# Fitting a minibinder to sigma-70

A binder for this site on RNA polymerase subunit sigma-70, from Alphaproteobacteria, faces a mixed chemical problem. The target's helices place leucines, valines and aromatic rings beside arginines and glutamates, so a small protein must cover oily surface while accommodating nearby charges.

Target sequence: MRPVGAENRLALAAAAGDRAALASLLDAYYEPVHRMAWRWCGSADRAEDIAQDVCVKIAGGIRAFKGEAAFATWVWRITYNAALDHLRRASRLRPTPENEIMALIDTEAPSRETPESNAIDGDLWREVHALPPQQRDAVLLVYAEDMSHAEAATVMGITEKTVSWHLHTARKTLRNRLEAAE

Starting binder, 64 residues: MSKEERIYEYQRANVGPLLFIAGALENKKKARKMIDAFLDAEDKSGYPIPESLKQQLLEIKKKL

The predicted pose of the binder on its target:
């Protein structure tokens, strides 16, 4: 874990063509990127595919990094967009009972590795992933990834006020769903 | 990453969303039941979460 300023200097060196700097950054970010991708896709194998895609995108895009924001935030935005692209590809199939089930399985991370422990975790995962996409994403970035509202706003490409609104409406959505007819 | 580390990361990652959902509910009995169900599932998993995190959840439940 490098201080933000030291990491941004390393990232600017990589942007200028320093290959050792780039390799060091890719090594440092592989596991954090994989972990973040996993929160959206629920599959270790698919998170591996997303993490590899992200590394390619970092390498191909590093020359555009200007040091105006923290390099970590720049990486998280790439990871977020890659994870969403993978989710959108998984959901493009014409819905059938089997296709609809497969899309839900793709978001059930714990059940594939620890079936006995996942009954409650699977319910929690399903509730979050059943939220409208921007509500789901705000909850995951702020409460699963421990981002500030400002960081989540930068990653999502929206305002801090809009992040707060998504969290507010997510609470209403969850309350209505979980307390309906009680 | 070991199997145990992966399971721990996944369990830890669910604590924030758990508390977000529980905090959204007006029915505090249901909110407490969700926390209890999470802790019970963790005990039955064979992969215990850190005691400090467990005590945090119990303290939050007391405040509901």
């Amino acid at each position: 874990m490098r201080p933000v300023g030291a990491e941004n200097r390393l990232a600017l060196a990589a942007a200028a063509g320093d290959r050792a700097a780039l390799a060091s950054l890719l090594d440092a970010y592989y596991e954090p990127v994989h972990r973040m991708a996993w929160r959206w896709c629920g599959s270790a194998d698919r998170a591996e595919d997303i993490a590899q895609d992200v590394c390619v995108k970092i390498a191909g895009g590093i020359r555009a990094f200007k040091g105006e924001a923290a390099f970590a935030t720049w990486v998280w935005r790439i990871t977020y967009n890659a994870a969403l692209d993978h989710l959108r590809r998984a959901s493009r199939l014409r819905p059938t009972p089997e296709n609809e089930i497969m899309a839900l399985i793709d978001t059930e991370a714990p059940s594939r590795e620890t079936p006995e422990s996942n009954a409650i975790d699977g319910d929690l995962w399903r509730e979050v992933h059943a939220l409208p996409p921007q509500q789901r994403d705000a909850v995951l970035l702020v409460y699963a990834e421990d981002m500030s509202h400002a960081e989540a706003a930068t990653v999502m490409g929206i305002t801090e006020k809009t992040v707060s609104w998504h969290l507010h409406t997510a609470r209403k959505t969850l309350r209505n769903r979980l307390e309906a007819a009680e | 990453m070991s199997k145990e580390e992966r399971i721990y990361e996944y369990q830890r990652a669910n604590v924030g969303p758990l508390l977000f959902i529980a905090g959204a509910l007006e029915n505090k009995k249901k909110a407490r039941k969700m926390i209890d169900a999470f802790l019970d599932a963790e005990d039955k998993s064979g992969y215990p979460i850190p005691e400090s995190l467990k005590q945090q959840l119990l303290e939050i439940k007391k405040k509901l």

All structures and outcomes here come from computation, and none from experiment. Each candidate carries replacements in the binder and is compared with the reference, the best design up to that point.

## The first helix and its neighbors

A candidate combining tyrosine 10 to phenylalanine, alanine 13 to phenylalanine and leucine 25 to histidine is predicted to fall far behind the reference, here the starting design. Originally, Tyr10 rests against the target's Trp38, Ala13 grazes its Arg39 and Ala144, and Leu25 lies on its Leu178 and Glu179. The candidate has no reliable modelled position on the target, so the loss cannot be traced to one replacement.

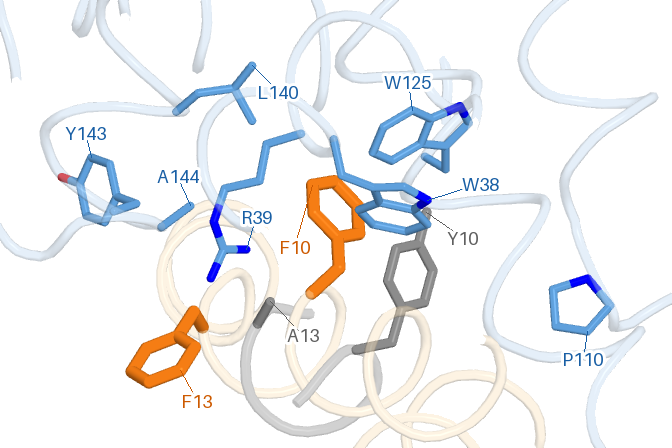
Tyrosine 10 and alanine 13 to phenylalanine near Trp38, Arg39 and Ala144, with old side chains gray, new ones orange and target residues blue. Here and below, any dashes link polar atoms that lie close in one sampled model; a bond that most other predictions lack is treated as absent in the text.

Changing alanine 41 to glycine appears to improve predicted binding. In the second helix, Ala41 only brushes the target's Ile120, and Gly41 makes no lasting contact. Removing the methyl group might let the helix settle differently, but the contacts do not explain the gain. This candidate becomes the reference.

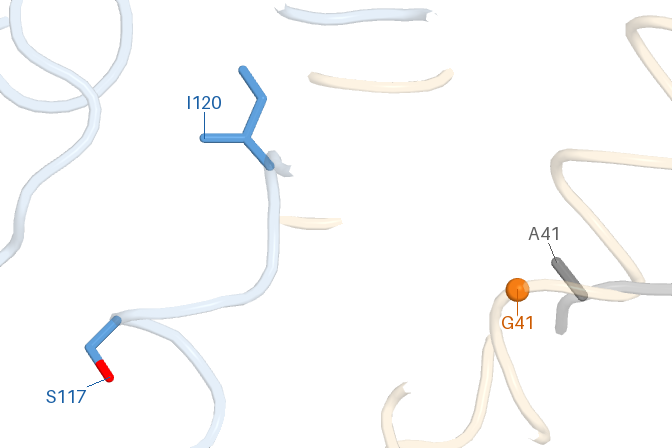
Alanine 41 to glycine, near the target's Ser117 and Ile120.

With alanine 24 to isoleucine, leucine 25 to isoleucine and lysine 30 to tyrosine, the predicted hold on the target is far looser. In the reference, Ala24 touches the target's Arg171 and hydrogen-bonds through its backbone to Arg175, while Lys30 forms a salt bridge with Glu182. Tyrosine cannot supply that charge, and branched isoleucines may crowd the end of the helix. These remain possibilities, since no dependable complex emerges.

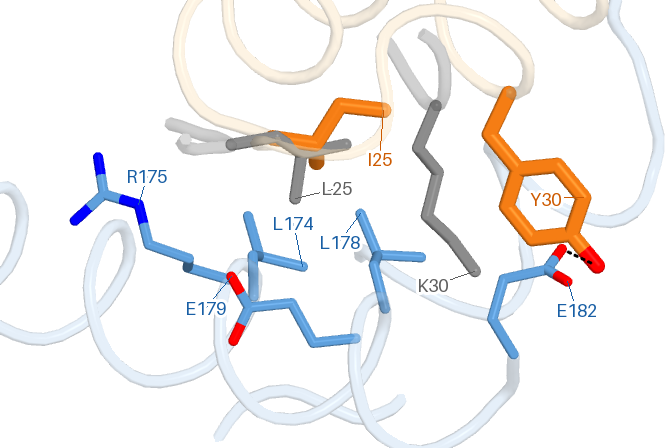
Lysine 30 to tyrosine and leucine 25 to isoleucine, near the target's Leu178, Glu179 and Glu182.

The candidate pairing phenylalanine 20 to leucine with leucine 25 to phenylalanine is expected to bind far less tightly. The binder's Phe20 occupies a largely nonpolar pocket formed by the target's Val139, Tyr143, Leu167, Ala170, Arg171 and Leu174. The swap preserves overall composition but finds no convincing fit, suggesting that shape matters as well as hydrophobicity.

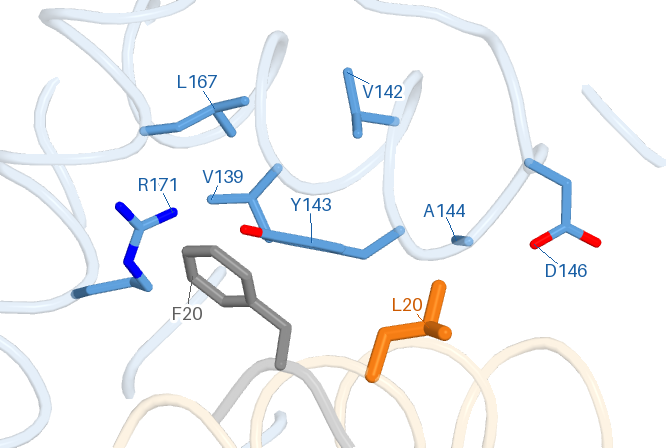
Phenylalanine 20 to leucine, among the target's Val139, Tyr143, Leu167 and Arg171.

If glycine 16 to asparagine and isoleucine 21 to valine are tested together, the result should trail the reference by a wide margin. Gly16 just reaches the target's Tyr143, and Ile21 lies against its Leu174. Added bulk at the first position or shorter reach at the second could be responsible; the candidate's placement is too uncertain to tell.

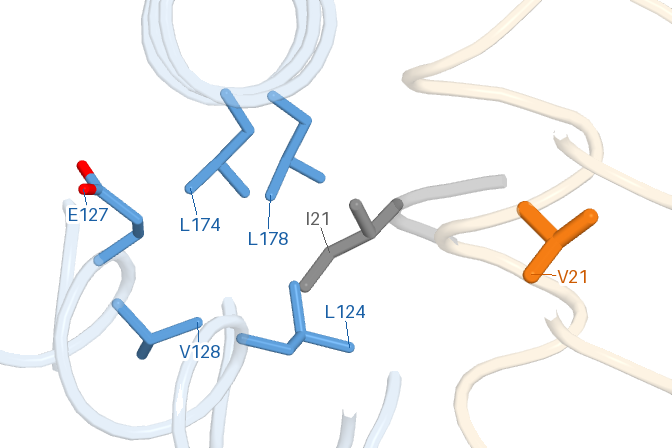
Isoleucine 21 to valine, near the target's Leu124, Val128 and Leu174.

Arginine 6 to lysine, together with tyrosine 47 to methionine, appears to impair predicted binding severely. Arg6 forms a salt bridge with the target's Glu31, while Tyr47, in a loop, skims its Glu113 and Asn118. Lysine keeps the positive charge, yet no credible complex results, and these contacts offer no clear reason.

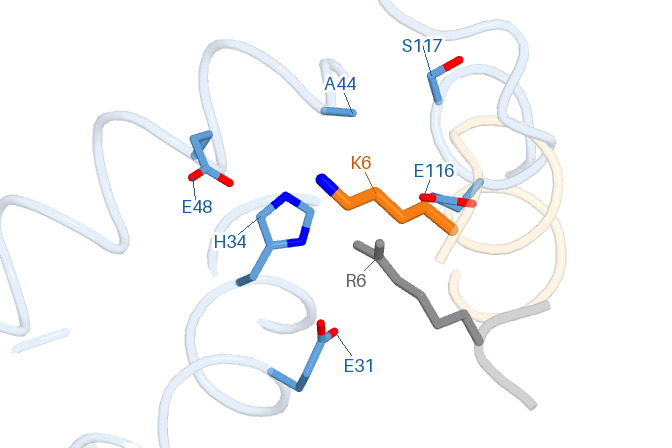
Arginine 6 to lysine near the target's Glu31 and His34, with the candidate laid onto the earlier design's pose.

## The nonpolar face and its rim

Judged against the reference, the isoleucine 21 to asparagine candidate has a far looser predicted hold. A polar amide replaces the hydrocarbon that meets the target's Leu174, and the binder no longer has a well-defined position. The likely cause is that asparagine gives up favorable contact with water without matching isoleucine's packing.

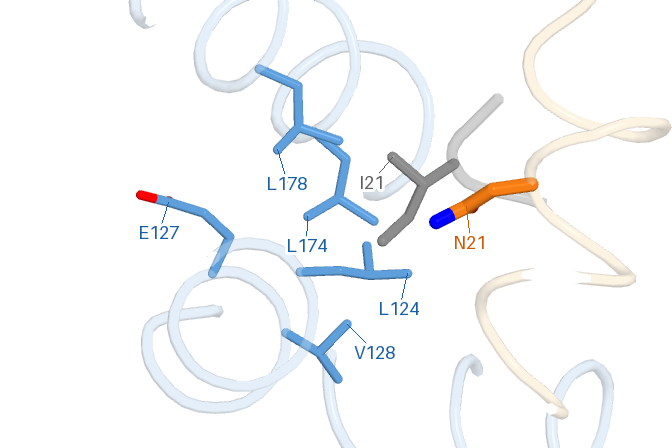
Isoleucine 21 to asparagine, beside the target's Leu124, Leu174 and Leu178.

Taken alone, phenylalanine 20 to glutamine is predicted to make binding far weaker. The binder shifts to a different arrangement, in which Gln20 touches only Tyr143 of the former pocket. A flexible polar chain seems a poor substitute for a flat nonpolar ring here.

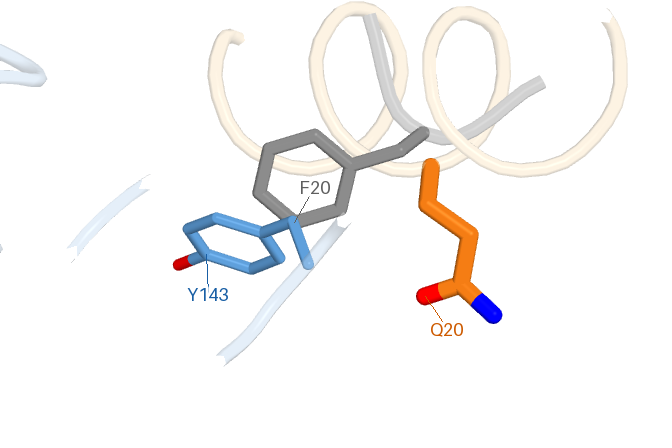
Phenylalanine 20 to glutamine beside the target's Tyr143, with the old binder laid onto the new pose.

If phenylalanine 20 to tyrosine, leucine 25 to threonine and glutamate 26 to aspartate are tested together, they should come out behind the reference. Tyr20 keeps most of the pocket contacts and hydrogen-bonds to the backbone of the target's Leu167 and Arg171. Thr25 hydrogen-bonds to the target's Glu179, and Asp26 forms a salt bridge with its Arg175. However, the backbone bonds from binder positions 26 and 27 to Glu179 disappear. The new polar contacts may not repay that loss and the cost of burying polar groups.

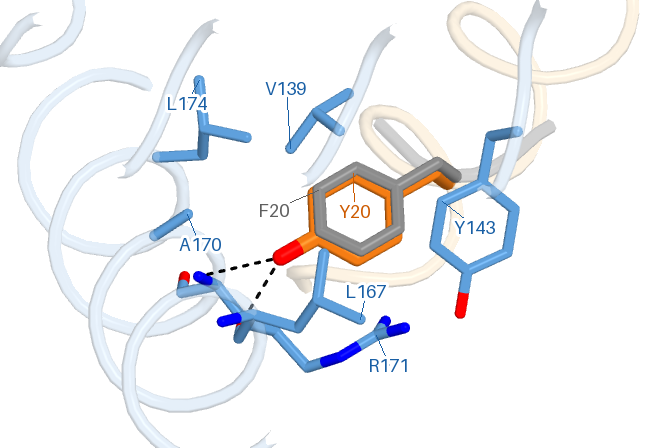
Phenylalanine 20 to tyrosine, among the target's Val139, Tyr143, Leu167, Arg171 and Leu174.

Tyrosine 10 to phenylalanine, now on its own, appears to impair predicted binding greatly. Only a hydroxyl group is removed from the ring that meets the target's Trp38, yet the binder cannot be placed reliably. The hydroxyl seems to matter, although packing against Trp38 does not explain why.

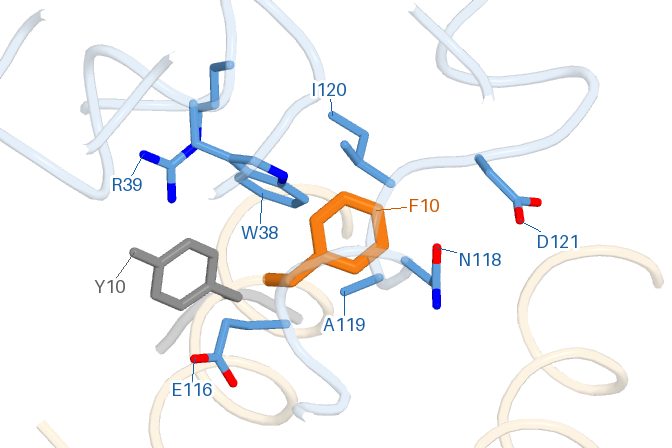
Tyrosine 10 to phenylalanine near the target's Trp38 and Arg39, with the candidate laid onto the earlier design's pose.

With asparagine 14 to tryptophan and leucine 25 to tyrosine, the computed hold is far looser than the reference's. Asn14 sits against the target's Ile120, and Leu25 against its Leu178 and Glu179. No trustworthy fit emerges, perhaps because one or both large rings lack room.

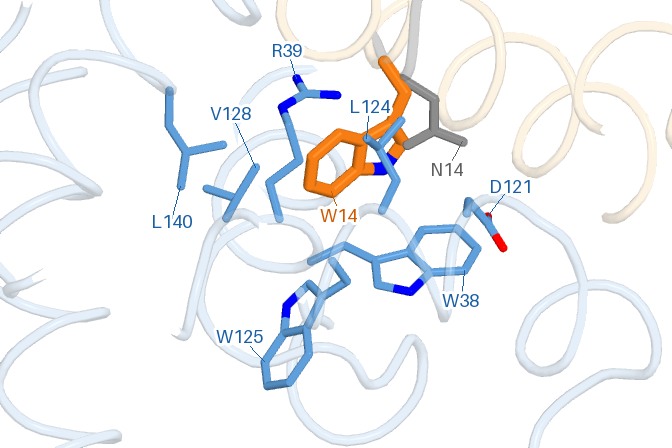
Asparagine 14 to tryptophan, near the target's Trp38, Leu124 and Trp125.

The candidate with asparagine 14 to isoleucine and tyrosine 47 to phenylalanine is expected to bind much less tightly. Both replacements remove hydrogen-bonding groups, one beside the target's Ile120 and one near its Glu113 and Asn118. The position of the binder is again unresolved, and neither change is isolated.

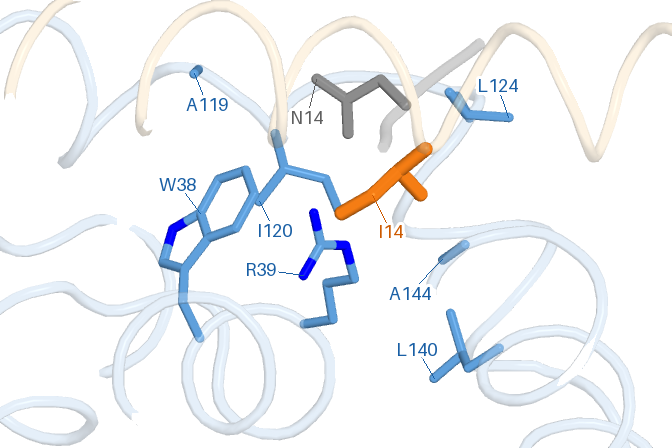
Asparagine 14 to isoleucine near the target's Ile120 and Leu124, with the candidate laid onto the earlier design's pose.

## The charged edges and the helix between them

If arginine 6 to tyrosine and glutamate 26 to arginine are tested together, they should come out ahead of the reference. Tyr6 trades the salt bridge with the target's Glu31 for packing against it, while the binder's Met1 and Glu9 gain contacts with Glu31 and Arg35, respectively. Arg26 keeps the backbone bond to the target's Glu179 and removes a like-charge pairing with it, but introduces another with Arg175. Charge alone therefore gives no simple explanation. Both replacements pass into the new reference.

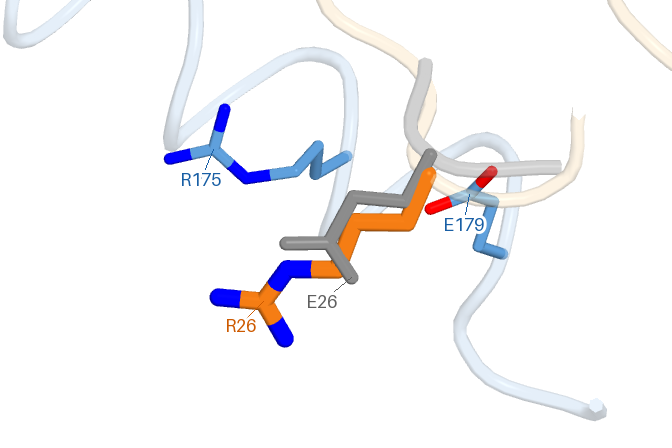
Glutamate 26 to arginine, beside the target's Arg175 and Glu179.

The combination of glutamate 9 to aspartate, proline 17 to isoleucine and serine 52 to glutamate appears to improve predicted binding. Glu9 merely lies against the target's Arg35, whereas Asp9 forms salt bridges with Arg35 and Arg39. Pro17 touches the target's Tyr143 and Ala144; Ile17 keeps Ala144 and reaches Leu124, Trp125 and Val128. Isoleucine also restores a backbone NH to the helix. Position 52 makes no persistent contact either way.

Better charge pairing and fuller packing plausibly outweigh the contacts lost, including that of the binder's Ile21 with Leu174, though no replacement can claim the gain alone. All three are carried forward.

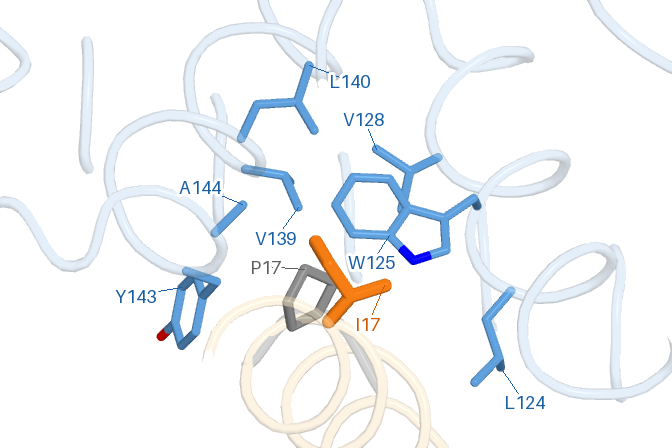
Proline 17 to isoleucine, among the target's Leu124, Trp125, Val128 and Ala144.

Judged against this reference, the candidate with phenylalanine 20 to leucine and lysine 30 to arginine has a looser predicted hold. Arg30 preserves the salt bridge with the target's Glu182 and adds packing against Leu178. Leu20 stays in the pocket but no longer reaches Leu167 or Ala170. Incomplete filling is a reasonable explanation, although the two replacements are not separated.

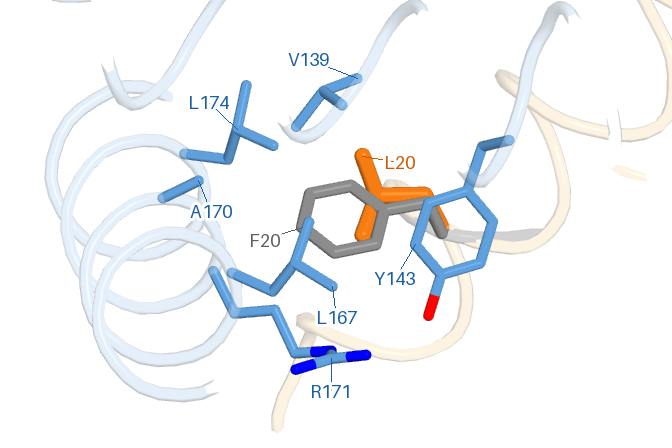
Phenylalanine 20 to leucine, among the target's Val139, Tyr143, Leu167, Ala170 and Leu174.

## The whole interface

The best design carries Tyr6, Asp9, Ile17, Arg26, Gly41 and Glu52. It is predicted to bind far better than the starting design, with a confidently modelled interface.

Final sequence: MSKEEYIYDYQRANVGILLFIAGALRNKKKARKMIDAFLDGEDKSGYPIPEELKQQLLEIKKKL

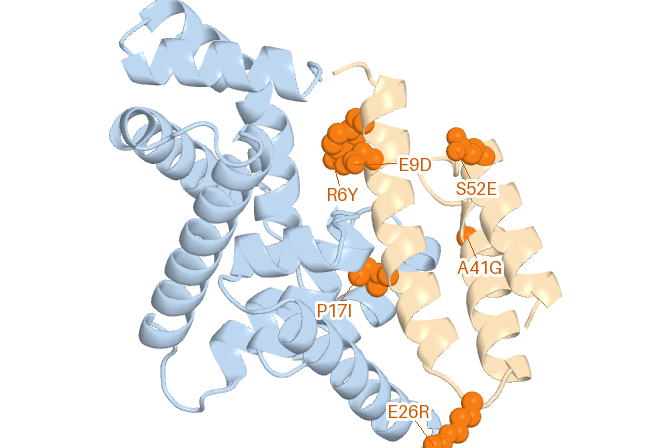
The final complex, with the target pale blue, the binder pale orange and side chains that differ from the start as orange spheres.

The predictions favor a nonpolar face on the binder's first helix. Phe20 fills the pocket between the target's Tyr143 and Leu174, while Ile17, Leu18 and Ile21 cover the patch around its Leu124. Tyr10, with its hydroxyl intact, lies against the target's Trp38.

At the edges, the favored design offers an acid at position 9 to the target's Arg35 and Arg39, and a positive side chain at position 30 to its Glu182. Binder positions 24, 26 and 27 make backbone hydrogen bonds to Arg175 and Glu179, with Leu25 packed on Leu178.

The clearest changes to avoid are glutamine at position 20, asparagine at 21 and phenylalanine at 10. The predictions also lean toward keeping Asn14, Leu25 and Tyr47, although their replacements are examined only alongside other changes.